# Designing a nanobody against RecX

The target is regulatory protein RecX from unclassified Candidatus Saccharibacteria.

Target sequence: MKITSITPQQRTEGRYSVYVDGEFALGVGEDELVRLGLYTGQELTGDQLERARAEAEFSKAYQRVVNYISIRPRSEREITDYMRRKSYSVETARAVLDKVKRLQLVDDQAFARSWVEWRQSTTPRSRYQLQQELGQKGVDEETIEEALSGIDENEQVHVARALIDKKGHRYSSRQKLMSYLSRQGFTYDTIQKALDEEAE

Starting nanobody, numbered sequentially: QVQLQESGGGLVQAGGSLRLSCAASGYTYIFYPMGWYRQAPGKEREFVAAINIVGKTNYADSVKGRFTISRDNAKNTVYLQMNSLKPEDTAVYYCAALNGFSRRYGYWGQGTQVTVSS

All structures and changes in binding here are computed, not measured.

## Y107H

Problem: Would Y107H make this binder worse or better at binding RecX?

Solution: Better, by prediction. In CDR3, Y107 packs against target E117 and hydrogen-bonds to it. Histidine keeps only the hydrogen bond, suggesting that a smaller polar ring suffices, though the contacts do not explain the gain. This mutant becomes the parent sequence.

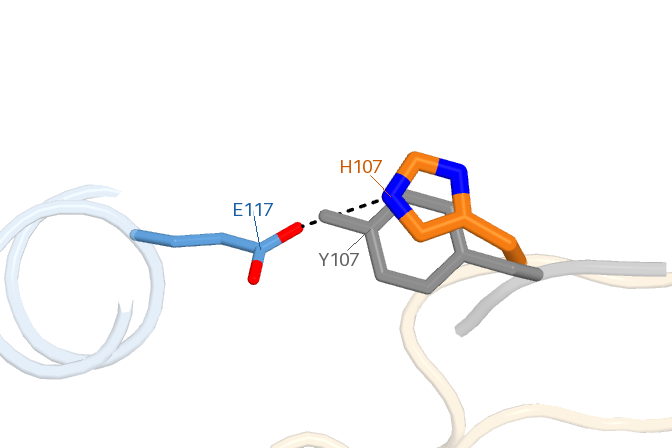
Y107H beside target E117, with the old side chain gray, the new one orange and target residues blue. These views use one predicted model apiece and draw its polar contacts as dashes; a bond that most other predictions lack is treated as absent in the text.

## Y32V and N52A

Problem: True or false: with Y32V and N52A, the binder no longer binds as well as the parent sequence.

Solution: True; predicted binding is far weaker. Y32 in CDR1 has no stable contact in this parent, and N52 in CDR2 only grazes target S70. The mutant cannot be placed reliably, so perhaps these side chains support the loops' shape. Neither substitution is kept.

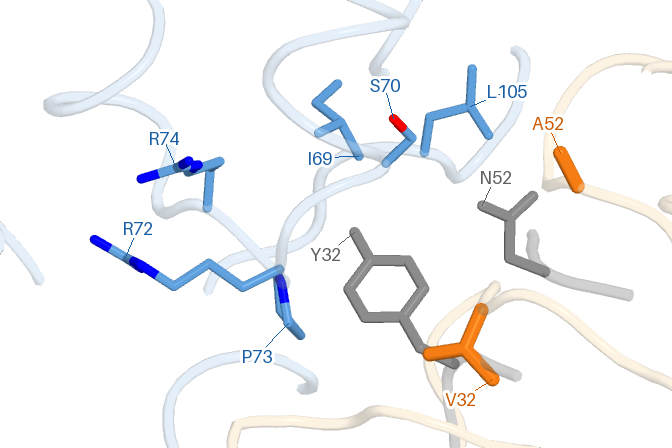
Y32V and N52A, with target I69, S70, R72, P73, R74 and L105.

## Y29F and N99D

Problem: How does the Y29F, N99D mutant bind compared with the parent sequence?

Solution: It is predicted to bind far more weakly. Y29 in CDR1 lacks a steady partner, but N99 in CDR3 hydrogen-bonds to the target's E117 and S114 backbone and rests against its W118. No dependable pose emerges, possibly because aspartate brings negative charge beside target E117. The parent sequence stands.

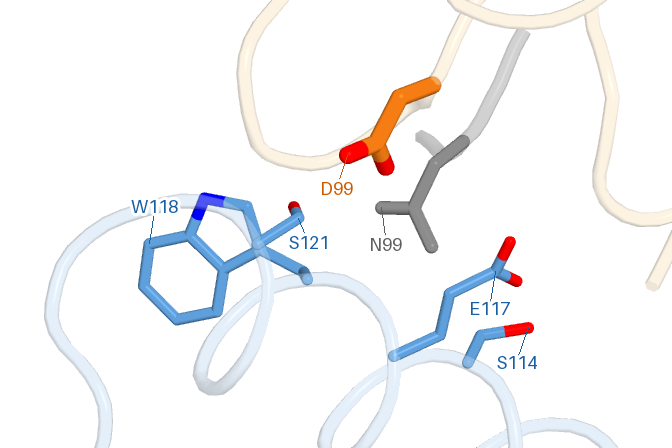
N99D, with target S114, E117, W118 and S121.

## I30L and F101Q

Problem: Suppose we introduce I30L and F101Q. What happens to binding?

Solution: Computed binding decreases sharply. I30 in CDR1 makes no lasting contact, whereas F101 in CDR3 nestles among target R72, P73, F111, S114, W115 and W118. Polar glutamine probably suits this largely aromatic pocket poorly, although the mutant's pose is uncertain. Both substitutions are dropped.

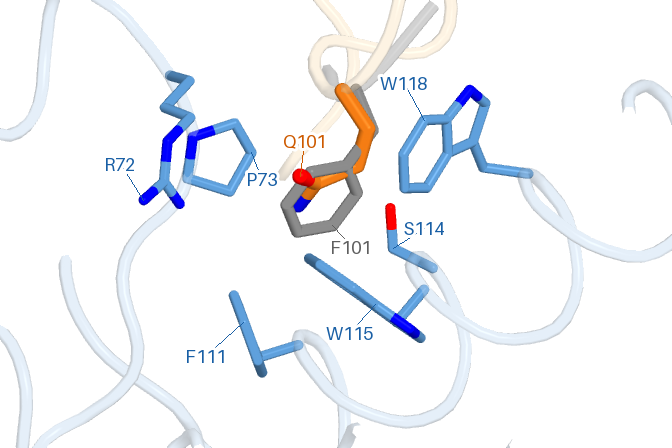
F101Q, with target R72, P73, F111, S114, W115 and W118.

## Y27Q and F101Q

Problem: Is binding lost with Y27Q and F101Q?

Solution: Yes, predicted binding declines steeply. The rings of Y27 in CDR1, lying against target R113, and F101 are both removed, and no reliable pose remains. Suspicion falls on the recurring F101Q, though it is not tested alone. The parent sequence stays.

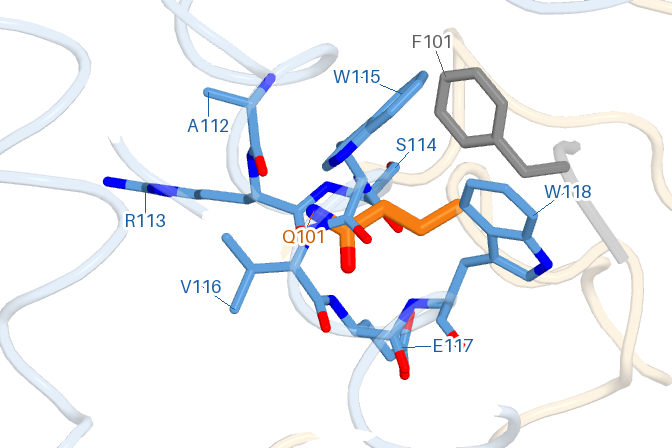
F101Q, with the mutant laid onto the earlier design's pose, beside target residues A112 through W118.

## G100P

Problem: Hypothetically, would G100P make binding worse or better?

Solution: Far worse, in the prediction. G100 in CDR3 brushes target R72 and P73. Proline packs against target P73, and CDR1 gains contacts with target A110, R113 and S114, but binder N99 loses its hydrogen bonds to target S114 and E117. Proline's constrained backbone may displace a neighbor this parent relies on. The mutant is set aside.

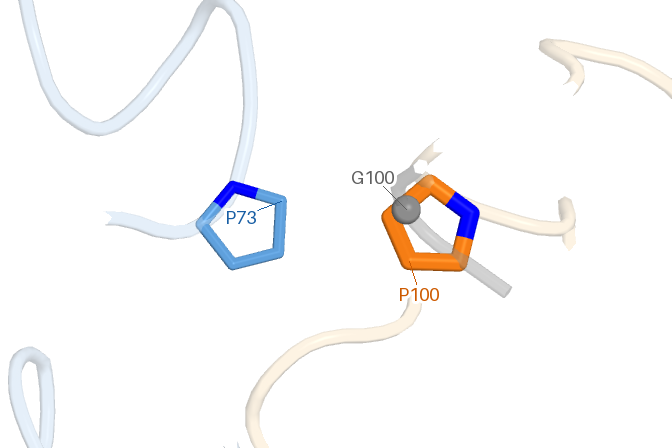
G100P beside target P73.

## Y27F and I30R

Problem: True or false: Y27F with I30R binds less well than the parent sequence.

Solution: False; it is predicted to bind better. In CDR1, R30 forms a salt bridge with target D107 where I30 had no stable partner. F27 gives up the tyrosine's packing against target R113 and just grazes target E117.

The pose shifts: binder T28 now hydrogen-bonds to target E117 and binder F31 meets target S114, while binder N99 and H107 lose their hydrogen bonds to the target. The charge pairing plausibly helps, but neither substitution is isolated. Both enter the parent sequence.

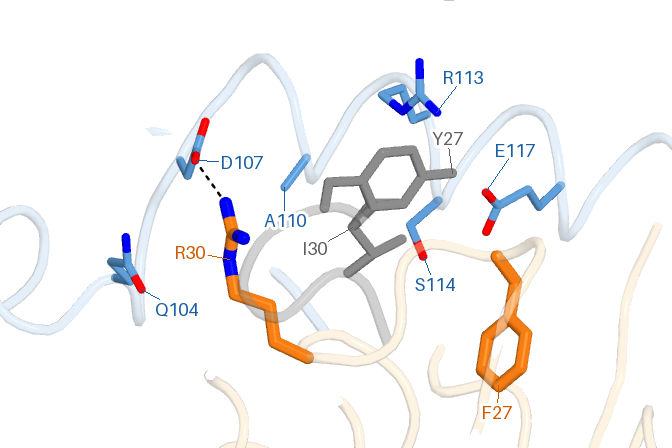
I30R and Y27F, with target Q104, D107, A110, R113, S114 and E117.

## N99Y and G100P

Problem: How does the N99Y, G100P mutant compare with the parent sequence?

Solution: It is expected to bind more tightly. N99 now only packs against target W118, while the larger tyrosine also reaches target S121 and T122. P100 turns a glancing contact with target P73 into packing. Proline may be acceptable here because the N99 hydrogen bonds it disturbed earlier are already gone, or because tyrosine suits the stiffer loop. Both substitutions are carried forward.

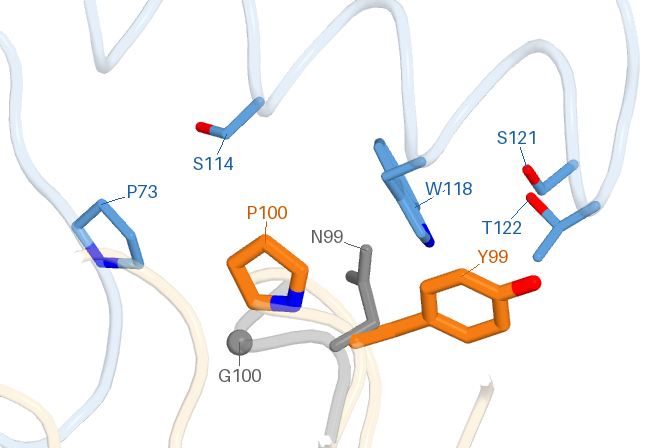
N99Y and G100P, with target P73, S114, W118, S121 and T122.

## R30M and Y32R

Problem: If we introduce R30M and Y32R, what happens to binding?

Solution: Modelled binding decreases greatly. M30 lies against target Q104 and A110 but cannot keep the salt bridge to target D107. Y32 hydrogen-bonds to target E117 in this parent, while R32 finds no steady partner despite its complementary charge. Either loss could be costly, and neither substitution is kept.

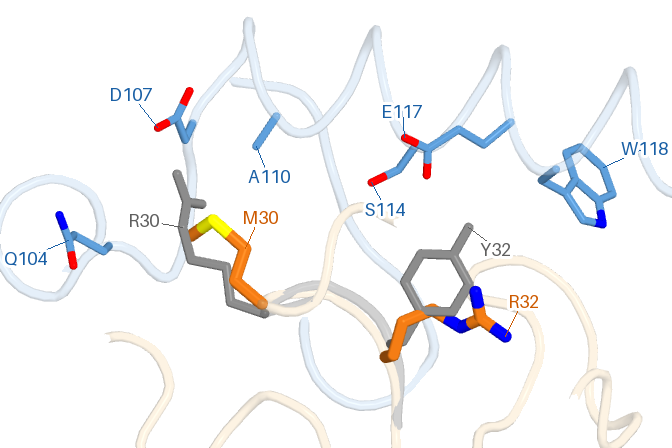
R30M and Y32R, with target Q104, D107, A110, S114, E117 and W118.

## I53V

Problem: Is binding lost with I53V?

Solution: Yes, predicted binding declines. I53 in CDR2 packs against target I69 and P73, whereas valine only skims target I69 and L105. Binder V54 also loses contact with target I69. One carbon shorter, valine apparently underfills this hydrophobic patch, so I53 stays.

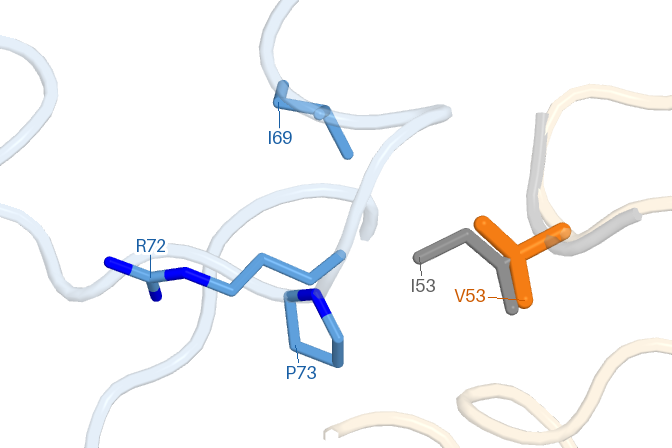
I53V, with target I69, R72 and P73.

## S102Q

Problem: Would S102Q make this binder worse or better?

Solution: Neither; computed binding is about the same. S102 in CDR3 scarcely reaches target W118, while the longer glutamine packs against it and forms a hydrogen bond. The cost of ordering and desolvating a flexible side chain may cancel that benefit. The parent sequence keeps S102.

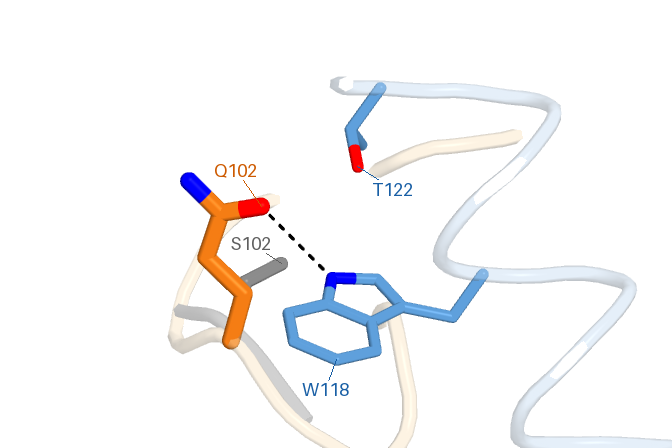
S102Q, with target W118 and T122.

## T28Y and F101I

Problem: True or false: with T28Y and F101I, binding falls below that of the parent sequence.

Solution: True, and by a wide predicted margin. T28 in CDR1 touches target A110 and hydrogen-bonds to target E117 through backbone and side chain, while F101 fills its pocket. Tyrosine may crowd the first site and isoleucine may fit the second poorly, but without a trustworthy pose this is conjecture. Both are discarded.

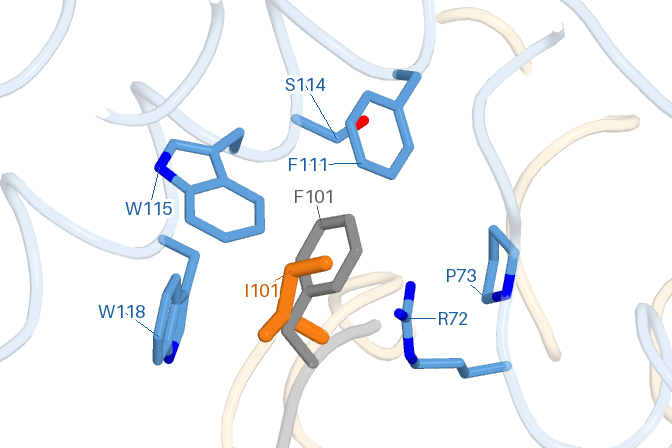
F101I, with target R72, P73, F111, S114, W115 and W118.

## Y99I and F101S

Problem: How does the Y99I, F101S mutant bind relative to the parent sequence?

Solution: Far more weakly, as modelled. I99 retains contact with target W118 but not target S121 or T122. S101 merely brushes target W118, and binder P100 loses its packing against target P73. The smaller side chains probably leave too much surface uncovered. The parent sequence is unchanged.

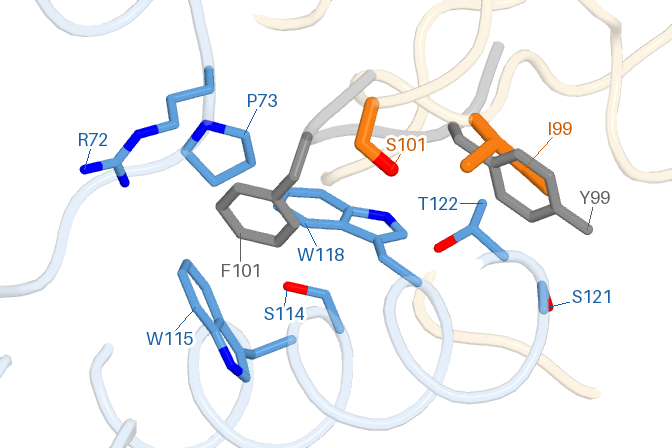
F101S and Y99I, with target R72, P73, S114, W115, W118, S121 and T122.

## Y32K and V54L

Problem: Say we introduce Y32K and V54L. What happens to binding?

Solution: Predicted binding drops sharply. In the parent sequence, Y32 hydrogen-bonds to target E117, and V54 in CDR2 sits against target V66, I69 and S70. Lysine may miss that bond, or leucine may be too bulky; the mutant has no convincing pose to settle it. Neither is retained.

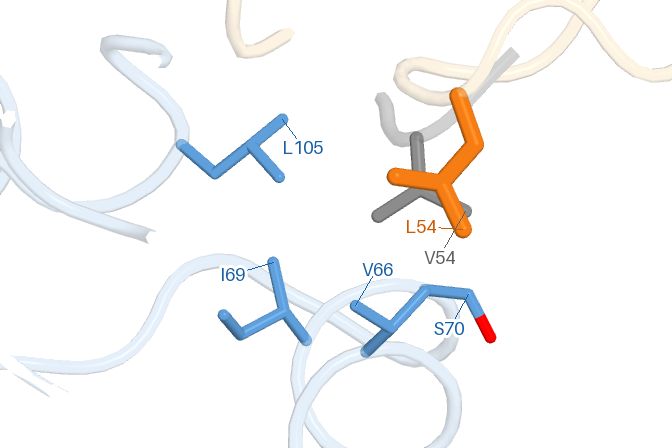
V54L, with target V66, I69, S70 and L105.

## F27Y and N58K

Problem: Is binding lost with F27Y and N58K?

Solution: Yes, computed binding declines. Where F27 grazed target E117, Y27 returns to target R113. Binder T28 also meets target R113, and binder R30 hydrogen-bonds to the backbone of target Q104, but binder T28 loses its backbone hydrogen bond to target E117. That trade may be unfavorable. Position 58 in CDR2 has no steady contact before or after, though its added charge could matter. The parent sequence stands.

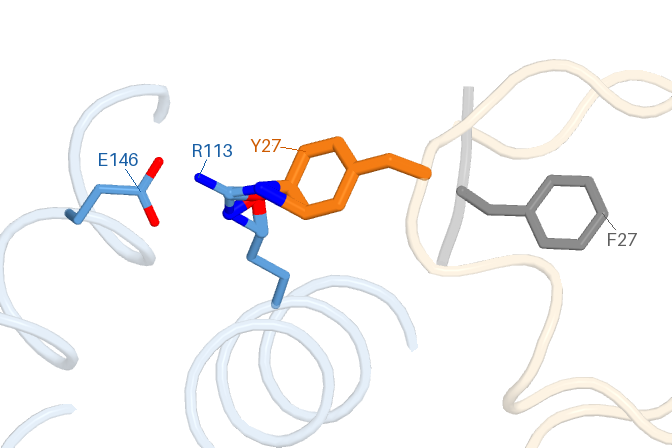
F27Y, with the old binder laid onto the new pose, and target R113 and E146.

## What RecX wants from a binder

The best design carries Y27F, I30R, N99Y, G100P and Y107H, and is predicted to bind far better than the start, with a confidently modelled interface.

Final sequence: QVQLQESGGGLVQAGGSLRLSCAASGFTYRFYPMGWYRQAPGKEREFVAAINIVGKTNYADSVKGRFTISRDNAKNTVYLQMNSLKPEDTAVYYCAALYPFSRRYGHWGQGTQVTVSS

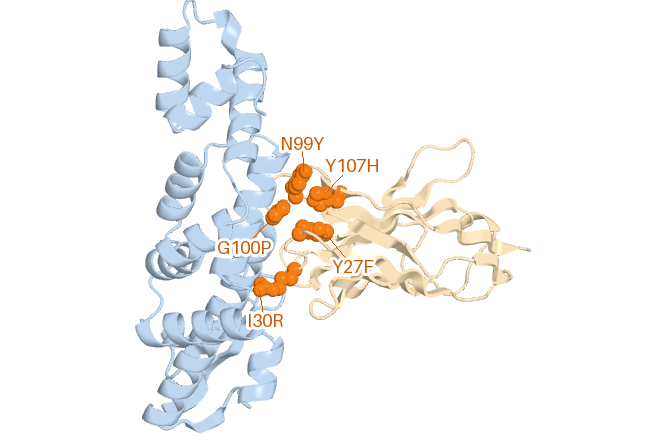
The whole final complex, with the target pale blue, the binder pale orange and side chains that differ from the start as orange spheres.

In CDR3, the predictions favor aromatic rings: F101 in the pocket around target F111, W115 and W118, and Y99 across target W118, S121 and T122. P100 fits against target P73, but is favored only alongside Y99 in the shifted pose.

In CDR1, they favor positive R30 opposite target D107 and hydrogen-bond donors T28 and Y32 at target E117. Binder F31, never varied, packs against target P73, L105, A110 and F111. In CDR2, branched hydrophobic I53 and V54 cover the patch around target I69.

The predictions argue against shortening binder I53. Less certainly, because the substitutions come in pairs, they also argue against removing the binder's F101 ring, neutralizing its R30, replacing its Y32, or placing an acid at its position 99.